The target is a YceI family protein from Deinococcus.

Target sequence: MNTRVGSWMLGGLFLLSSLASAAPYKASGGQAAFDYRVIIIPVHGETAQVSAALEINPDDLASVGGTLKVNVASLKTGNSLRDEHMRGALGAAQFPDAVFTLTSVQGLGSLPEGQPVSSTVTGQFSLRGVSKTLNAPVKLTRQGNTIAVATQFKFNPHDFGVDYAGGASSIAVGVSFRLATP

The site centres on a hydrophobic stretch of valine and isoleucines spanning a loop and the adjoining strands. A helix bearing leucine, arginine and histidine and a glycine-rich loop also contribute. The binder is a helical minibinder of 70 residues.

Starting binder sequence: DMSLIEEFMEEYLNDEPEDRKFLEKIFKRAAKGKGPFTPEDIEKLKEYLKDPKNREEFKKLRKKLEKDNQ

Here is the predicted structure of the unmutated complex.
Amino acid sequence: MNTRVGSWMLGGLFLLSSLASAAPYKASGGQAAFDYRVIIIPVHGETAQVSAALEINPDDLASVGGTLKVNVASLKTGNSLRDEHMRGALGAAQFPDAVFTLTSVQGLGSLPEGQPVSSTVTGQFSLRGVSKTLNAPVKLTRQGNTIAVATQFKFNPHDFGVDYAGGASSIAVGVSFRLATP
Amino acid sequence: DMSLIEEFMEEYLNDEPEDRKFLEKIFKRAAKGKGPFTPEDIEKLKEYLKDPKNREEFKKLRKKLEKDNQ
């Protein structure tokens, strides 16, 4: 085979080749939970309606992208009246999903097989129709054609127009799911 | 709906006008569909505020929440 690879242009071509070799990874389920406080009242909510469609090359994480969704309209707190009020505060009729659009994985070039690794992901977090940049810690475990993902972070729901009467300015969130590639 | 809360505030918060005013504001917003409390939440809050020590902690929480809403 002729090595007609122009070495002085390999940087650009190599990067394009890496982007083109990313594979689709999907999740159709998971767990999302939050812990919040309204005055003195602790509120815990959960949903299993987590979905993701991501483009990932586990051997070269420089070219990630795609979306993760949590169906916030399906959040349950153990009390149906509180669930109804929470859906109202989240604007879930118009914005049924919290959406994260992944743009990068910081400081991590590849995912080793079987070893849990920690990193930070960057992307756009949309809630109640408001989008903001989010940097979130993540733990990743690659096992064959699957990637287990877990993240925990805090944000101020008031920054997204969530106006829950007496609600604190910080909410703790945990999300976990398992991505698979066909 | 508000009458039971008003009776409670008169009994336990009568000499705390800023704390009463804060709760009235919260409940008025809740009545407008901005996160009204469940009956269980109201009972938890009532039991909490019966203790004078808890009323002091509530005052600190009120000041924090008012600052956060600016």
């Amino acid at each position: 085979m002729n090595t007609r690879v122009g070495s002085w242009m390999l940087g650009g071509l190599f990067l394009l080749s890496s982007l083109a070799s990313a594979a689709p990874y999907k999740a159709s389920g998971g767990q999302a939970a939050f812990d919040y406080r309204v005055i003195i009242i602790p509120v815990h909510g959960e949903t299993a309606q987590v979905s993701a469609a991501l483009e990932i090359n586990p051997d070269d994480l420089a070219s990630v992208g795609g979306t993760l969704k949590v169906n916030v309209a399906s959040l349950k707190t153990g009390n149906s009246l509180r669930d109804e009020h929470m859906r109202g505060a989240l604007g879930a009729a118009q914005f049924p999903d919290a959406v994260f659009t992944l743009t990068s994985v910081q400081g991590l070039g590849s995912l080793p097989e079987g070893q849990p690794v920690s990193s930070t992901v960057t992307g756009q977090f949309s809630l109640r129709g408001v989008s903001k940049t989010l940097n979130a810690p993540v733990k990743l475990t690659r096992q064959g054609n699957t990637i287990a993902v877990a993240t925990q972070f805090k944000f101020n729901p008031h920054d997204f127009g969530v106006d829950y009467a007496g609600g604190a300015s910080s909410i703790a969130v945990g999300v976990s799911f398992r991505l698979a590639t066909p | 709906d508000m009458s039971l809360i008003e009776e409670f505030m008169e009994e336990y918060l009568n000499d705390e006008p800023e704390d009463r005013k804060f709760l009235e504001k919260i409940f008025k917003r809740a009545a407008k569909g901005k996160g009204p409390f469940t009956p269980e939440d109201i009972e938890k809050l009532k039991e909490y505020l019966k203790d004078p020590k808890n009323r002091e902690e509530f005052k600190k929480l009120r000041k924090k929440l008012e600052k956060d809403n600016q």

All structures and binding outcomes here are computed predictions, not experimental measurements.

In the starting model, binder residues Ile26, Phe37, Phe58 and Leu61 surround target Ile39, while binder Leu45 and Tyr48 rest against target Ile40. The binder loop between helices 2 and 3 meets the target helix, and binder Asp41 forms a salt bridge with target Arg82. Every change is made in the binder, and each mutant is built from, and compared with, the best design so far.

The first mutant changes isoleucine 26 to leucine in helix 2, where the isoleucine lies against target Ile39, Ala165 and Gly166. With leucine installed, the design is predicted to be an equivalent binder, and the change is not kept. Leu26 retains target Ile39 and Ala165 but loses Gly166, and binder Pro36 gains contact with target Ala165. The two similarly sized hydrophobic side chains appear interchangeable here.

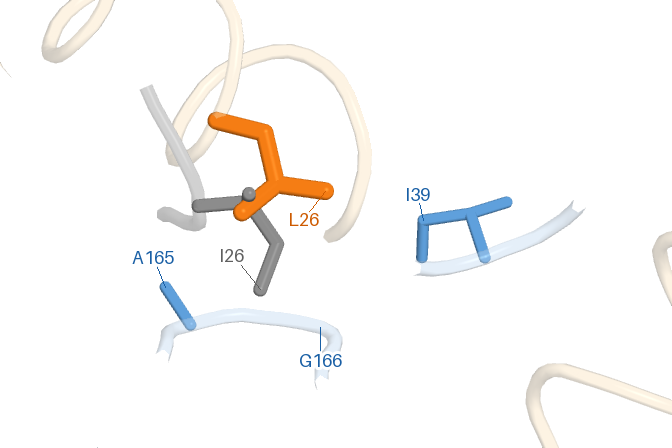
Isoleucine 26 to leucine, with the old side chain in gray, the new one in orange, and target Ile39, Ala165 and Gly166 in blue. In every panel, a dashed line is a polar contact in that particular model; only those that persist from model to model count as bonds in the text.

The next mutant combines glycine 35 to tryptophan, proline 36 to glutamine, lysine 44 to isoleucine and leucine 61 to phenylalanine. In the binder loop, Gly35 grazes target His85 and Tyr164, and Pro36 rests on that histidine. Lys44 in helix 3 brushes target Ile40 and Ile41, and Leu61 in helix 4 contacts target Ile39. Per the model, the combination probably impairs recognition of the target, and it is discarded. No reliable bound structure emerges. Replacing both glycine and proline may reshape the loop, but no single change can be blamed.

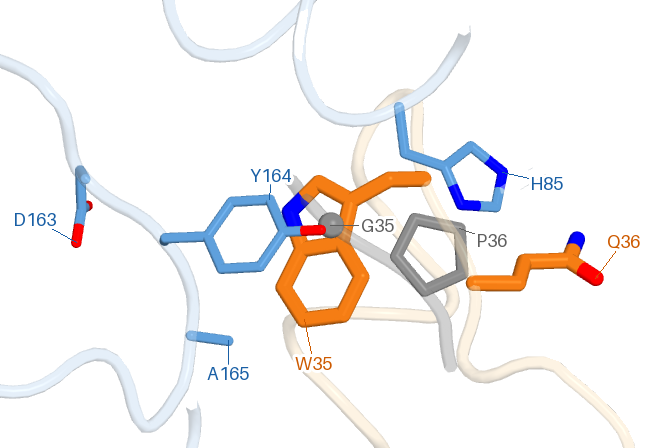
Glycine 35 to tryptophan and proline 36 to glutamine, with target His85, Asp163, Tyr164 and Ala165.

Lysine 44 to arginine is then paired with leucine 61 to arginine, replacing a marginal contact with target Ile40 and Ile41 and a hydrophobic one with Ile39. Predicted affinity worsens sharply, and the pair is dropped. The model cannot place this mutant with confidence. Arg61 is the likelier cause, since it brings charge to a nonpolar patch, although it is not tested alone.

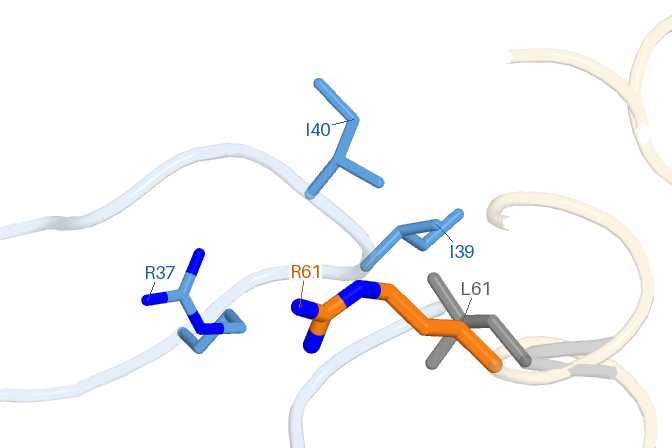
Leucine 61 to arginine, with target Arg37, Ile39 and Ile40.

Two loop changes follow, proline 36 to alanine and phenylalanine 37 to valine. The proline touches target His85, and the phenylalanine covers target Val38 and Ile39. The expected effect on affinity is strongly detrimental, so the starting design stands. The binding geometry becomes uncertain. Valine may be too short to replace the ring, and alanine may leave the loop more flexible.

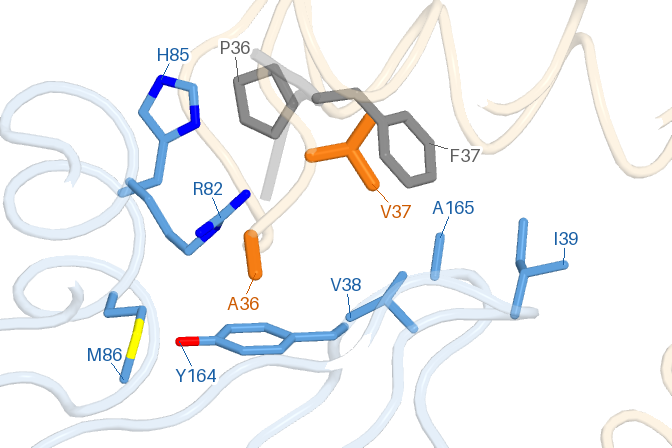
Proline 36 to alanine and phenylalanine 37 to valine, with target residues including Val38, Ile39 and His85.

Lysine 34 to valine alters a loop residue whose backbone hydrogen-bonds to the backbone of target Ala165. Modelled binding is on par with that of the best design so far, and lysine stays. Val34 lacks the hydrogen bond and only grazes target His85, which suggests that neither that bond nor the lysine's charge contributes much.

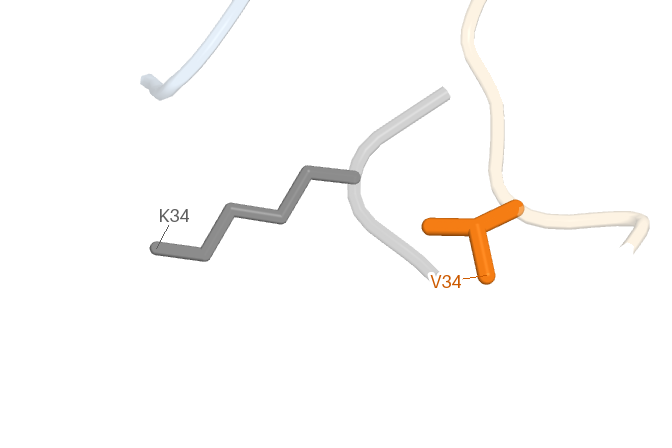
Lysine 34 to valine, with the old binder laid onto the new pose and no target residue near enough to draw.

Phenylalanine 22 to tyrosine adds a hydroxyl to a helix 2 residue that has no consistent target contact. With tyrosine installed, the design is predicted to be a superior binder, and it becomes the best design so far. Tyr22 lightly touches target Ile39 and Gly166, while binder Ile26 loses target Ala165. The hydroxyl may let the ring reach the exposed backbone of the target's glycine-rich loop, though such light contacts explain the gain only partly.

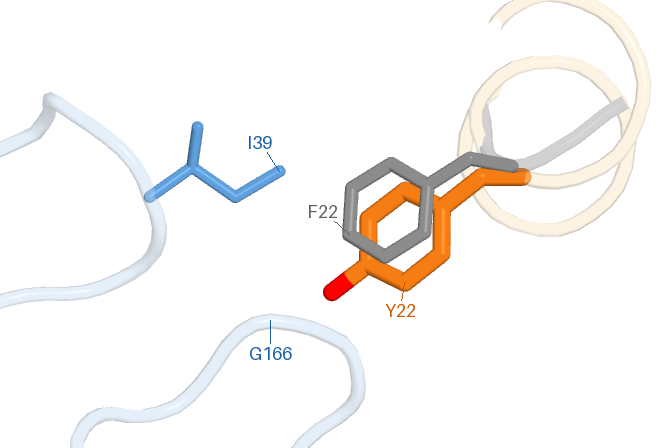
Phenylalanine 22 to tyrosine, with target Ile39 and Gly166.

The next mutant carries methionine 9 to leucine and asparagine 69 to glutamine. Met9 in helix 1 makes no lasting target contact, whereas Asn69 in helix 4 hydrogen-bonds to target His158. Per the model, the pair probably enhances recognition, and both changes are carried forward. Leu9 remains outside the interface, while Gln69 lies against target His158 and hydrogen-bonds to the backbone of target Tyr164. The longer amide's reach may help, but so may an effect of Leu9 on the binder's fold.

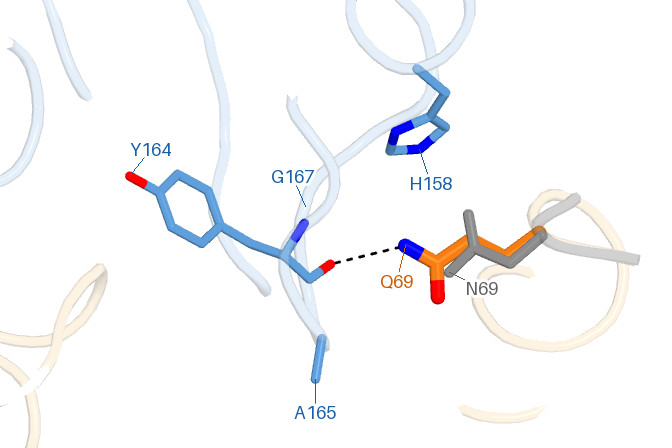
Asparagine 69 to glutamine, with target His158, Tyr164, Ala165 and Gly167.

Tyrosine 22 to histidine, proline 36 to tryptophan, phenylalanine 37 to asparagine and leucine 45 to tyrosine are made together. At this stage Tyr22 hydrogen-bonds to the backbone of target Gly166, and Pro36 contacts target Val38 and Tyr164. Phe37 covers target Val38, Ile39 and Ile41, and Leu45 in helix 3 meets target Ile39 and Ile40. Computed affinity falls steeply, and none is kept. No dependable pose is found. A polar asparagine facing the hydrophobic stretch is one plausible cause among several.

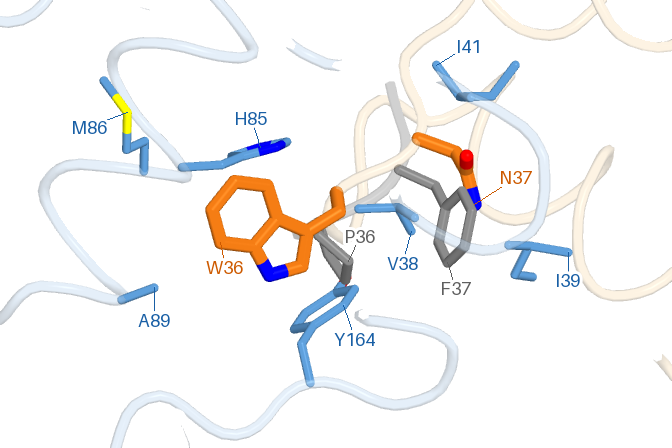
Proline 36 to tryptophan and phenylalanine 37 to asparagine, with target residues including Val38, Ile39, Ile41 and Tyr164.

Lysine 44 to leucine removes the charge from a side chain that now rests on target Ile41. No appreciable effect on affinity is expected, and lysine is retained. Leu44 makes the same contact, so the hydrocarbon part of lysine probably already supplies the packing available there.

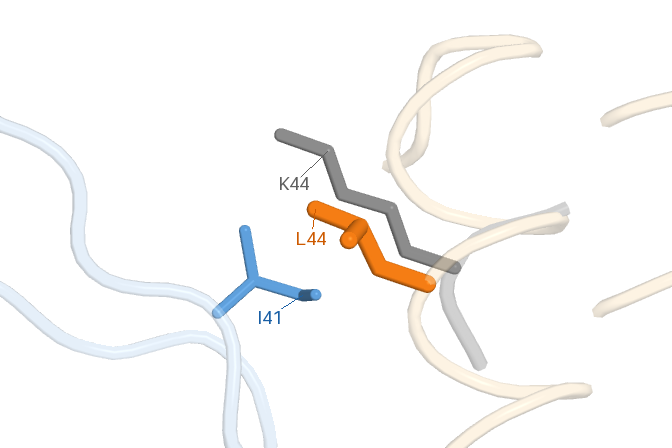
Lysine 44 to leucine, with target Ile41.

Another mutant combines tyrosine 22 to methionine, threonine 38 to methionine, phenylalanine 58 to tryptophan and leucine 65 to tyrosine. Tyr22 bonds to the backbone of target Gly166, and Thr38 in the binder loop sits against target Leu81 and Arg82. In helix 4, Phe58 and Leu65 both contact target Ile39, with Leu65 also reaching target Gly166. Predicted binding is far weaker than that of the best design so far, and the mutant is set aside. Its position on the target is unresolved. Larger side chains may crowd the space around target Ile39, and methionine cannot replace the tyrosine's hydroxyl.

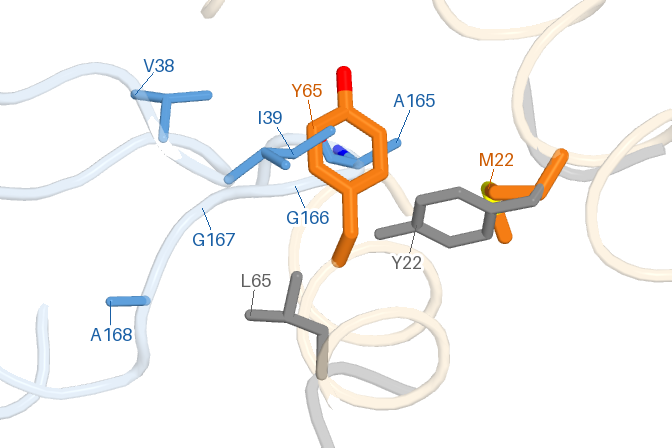
Leucine 65 to tyrosine and tyrosine 22 to methionine, laid onto the earlier design's pose, with target residues including Ile39 and Gly166.

Isoleucine 26 to leucine returns alongside leucine 45 to tryptophan. Ile26 contacts target Ile39, and Leu45 contacts target Ile39 and Ile40. With both installed, the design is predicted to be an inferior binder, and it is not adopted. Leu26 only brushes target Ile39, while Trp45 spans target Ile39, Ile40 and Ile41. Binder Tyr22, Gly35 and Pro36 gain contacts with target Ile39, His85 and Ala165, respectively. The added contacts do not explain the decline, though looser packing at position 26 or the indole's bulk might contribute.

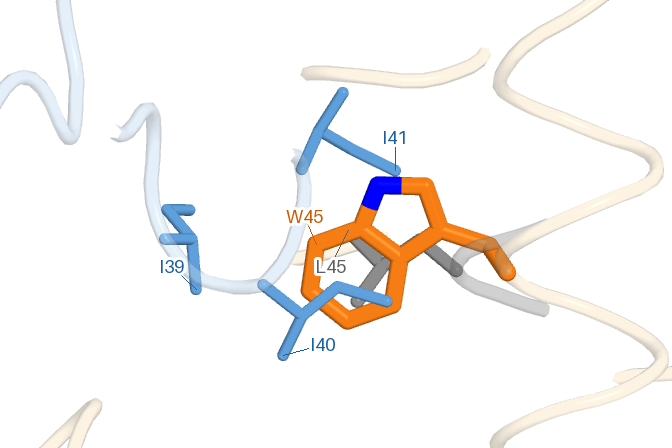
Leucine 45 to tryptophan, with target Ile39, Ile40 and Ile41.

Glycine 33 to serine adds a side chain where the binder loop makes a backbone hydrogen bond to target His85. Per the model, this probably impairs recognition, and glycine stays. The bond persists and binder Gly35 gains one to the same histidine, so contacts do not account for the loss. The loop may favor backbone angles that glycine adopts more easily.

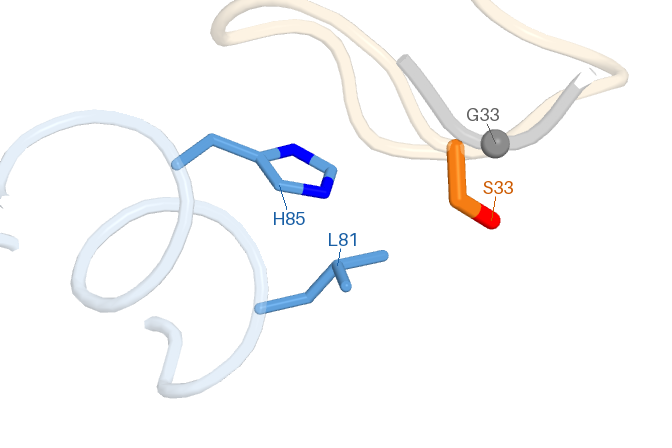
Glycine 33 to serine, with target Leu81 and His85.

Leucine 45 to tryptophan is next paired with glutamine 69 to asparagine. Leu45 lies on target Ile39 and Ile40, while Gln69 touches target His158 and bonds to the backbone of target Tyr164. Predicted affinity worsens, and the mutant is dropped. Trp45 again extends to target Ile41, but Asn69 holds no stable contact. The shorter amide may cost some binding, although the tryptophan's share cannot be separated.

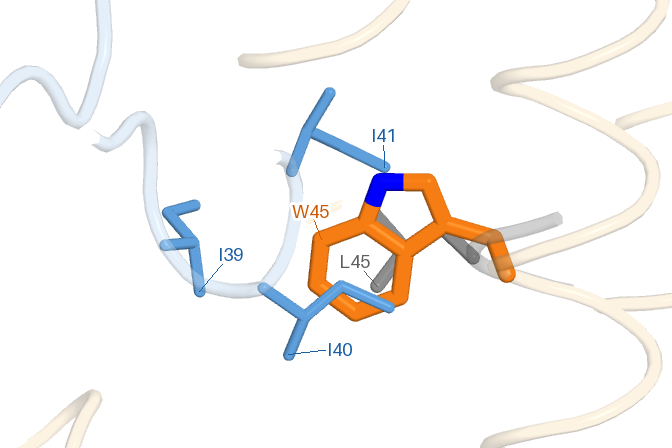
Leucine 45 to tryptophan, shown beside target Ile39, Ile40 and Ile41.

The following mutant has proline 36 to isoleucine, threonine 38 to aspartate, leucine 61 to glutamine and aspartate 68 to asparagine. Pro36 contacts target Val38 and Tyr164, and Thr38 contacts target Leu81 and Arg82. In helix 4, Leu61 meets target Ile39 and Asp68 meets target Ser169. The computed effect on affinity is severely detrimental, and all four are rejected. The model settles on no trustworthy complex. Losing the proline's rigidity and putting more polar groups beside target Leu81 and Ile39 could both contribute.

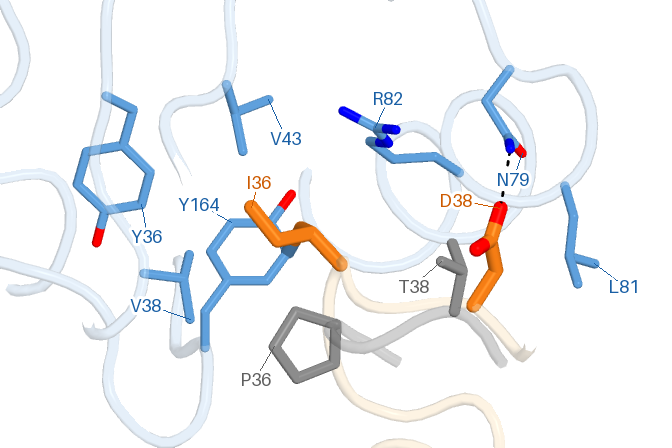
Proline 36 to isoleucine and threonine 38 to aspartate, with target residues including Val38, Leu81, Arg82 and Tyr164.

Phenylalanine 8 to isoleucine and aspartate 19 to asparagine are combined with isoleucine 26 to leucine and leucine 45 to tryptophan. Phe8 in helix 1 and Asp19 in helix 2 have no persistent target contact, whereas Ile26 touches target Ile39 and Leu45 touches target Ile39 and Ile40. Modelled binding is stronger than that of the best design so far, and all four changes are carried forward. Trp45 covers target Ile39, Ile40 and Ile41, Leu26 skims target Ile39 and Ala165, and the backbone of binder Gly35 bonds to target His85.

Because Leu26 and Trp45 without the other two changes fare worse on the same background, Ile8, Asn19 or both appear to make the difference. Neither engages the target, so they may act through the binder's internal packing or charge, perhaps helping it accommodate the tryptophan.

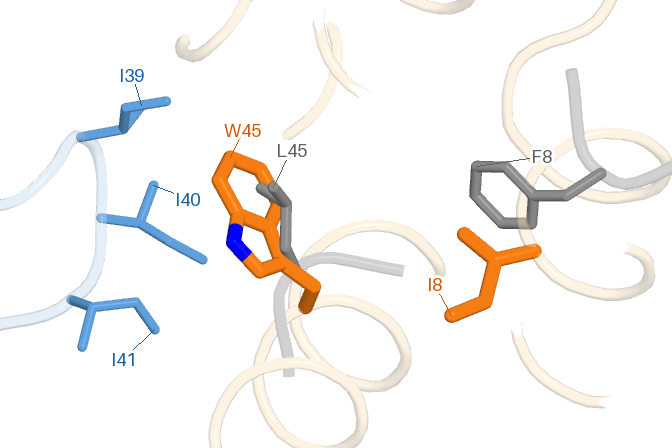
Leucine 45 to tryptophan and phenylalanine 8 to isoleucine, with target Ile39, Ile40 and Ile41.

Tyrosine 22 to arginine is tested with lysine 34 to arginine. Tyr22 now lies against target Ile39, and Lys34 just reaches target His85. With both arginines installed, the design is predicted to be a far inferior binder, and neither is kept. No bound arrangement is well supported. Since position 34 tolerates valine in an earlier mutant, the charge brought near target Ile39 by Arg22 is the more probable cause.

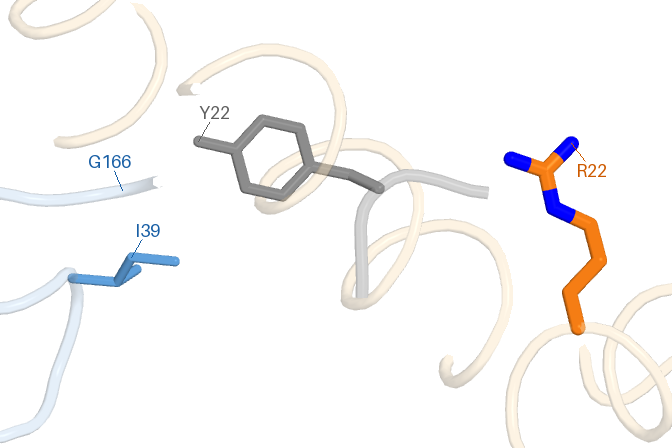
Tyrosine 22 to arginine, laid onto the earlier design's pose, with target Ile39 and Gly166.

Lysine 34 to leucine, glycine 35 to glutamine, leucine 61 to tyrosine and glutamine 69 to serine come together. Lys34 grazes target His85, to which the Gly35 backbone hydrogen-bonds. Leu61 now only brushes target Ile40, and Gln69 skims target Gly166 and Gly167. Per the model, the set probably impairs recognition greatly, and it is discarded. The complex is too uncertain to inspect. Lost glycine flexibility or a bulky ring at position 61 could be responsible, consistent with the earlier mutant altering both positions.

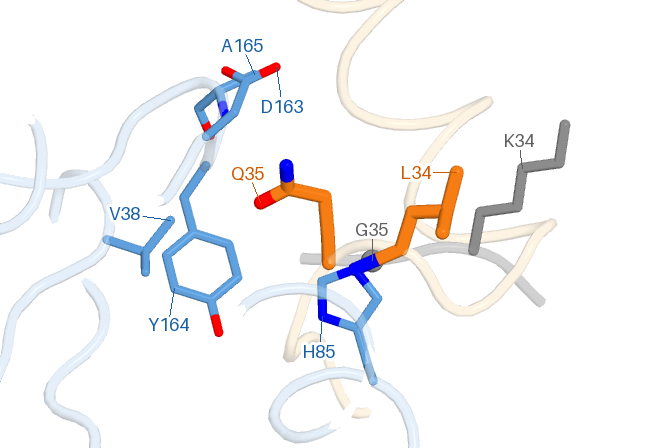
Glycine 35 to glutamine and lysine 34 to leucine, with target residues including His85, Tyr164 and Ala165.

Phenylalanine 37 to tyrosine adds a hydroxyl to the ring covering target Val38, Ile39 and Ile41. Predicted affinity drops sharply, and phenylalanine stays. Tyr37 keeps target Val38 and Ile41 and gains a hydrogen bond to the valine's backbone, but it loses target Ile39. Binder Lys44 also comes close to the similarly charged target Arg82. The new bond apparently cannot offset the lost hydrophobic packing and possible repulsion.

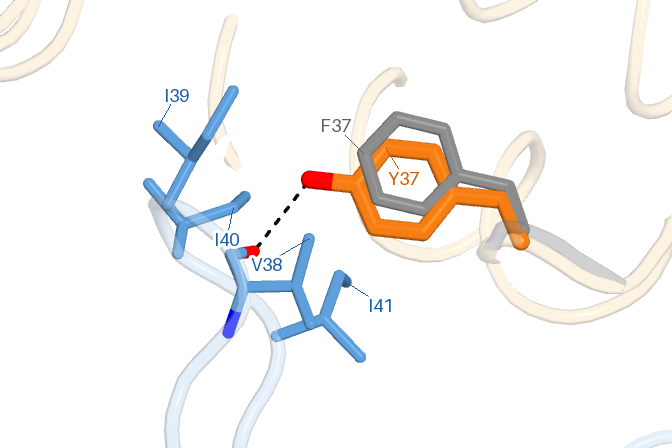
Phenylalanine 37 to tyrosine, with target Val38, Ile39, Ile40 and Ile41.

The best design overall differs from the start by Ile8, Leu9, Asn19, Tyr22, Leu26, Trp45 and Gln69. It is predicted to bind far better than the starting design, and its interface is modelled with confidence.

Final binder sequence: DMSLIEEILEEYLNDEPENRKYLEKLFKRAAKGKGPFTPEDIEKWKEYLKDPKNREEFKKLRKKLEKDQQ

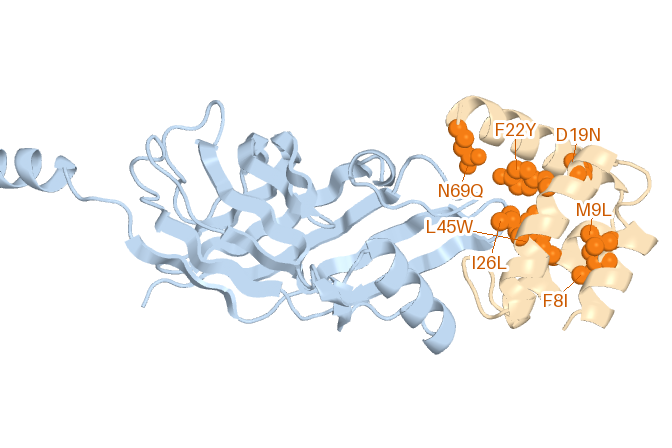
The final complex, with the target in pale blue, the binder in pale orange and side chains that differ from the start as orange spheres.

The predictions favor a binder that encloses target Val38 through Ile41 in well-fitted hydrophobic side chains. Binder Phe37 is the clearest requirement, as even an added hydroxyl is costly. Binder Tyr22, which outperforms phenylalanine, joins Phe58 and Leu65 around target Ile39, while binder Tyr48 covers target Ile40. Lysine or leucine at binder position 44 serves against target Ile41. Binder Trp45 spans all three isoleucines, but is favored only in the mutant that also has Ile8 and Asn19.

Beside this patch, the predictions favor a binder loop with Gly33 and Gly35 offering backbone hydrogen bonds to target His85, Pro36 against target Val38 and Tyr164, and a compact Thr38 against target Leu81 and Arg82. An acidic binder Asp41 pairs with that arginine. What they disfavor, largely on the evidence of combined changes, is replacing the loop's glycines or proline, shrinking binder Phe37, and bringing charged or strongly polar side chains, or bulkier helix 4 residues, into the space around target Ile39.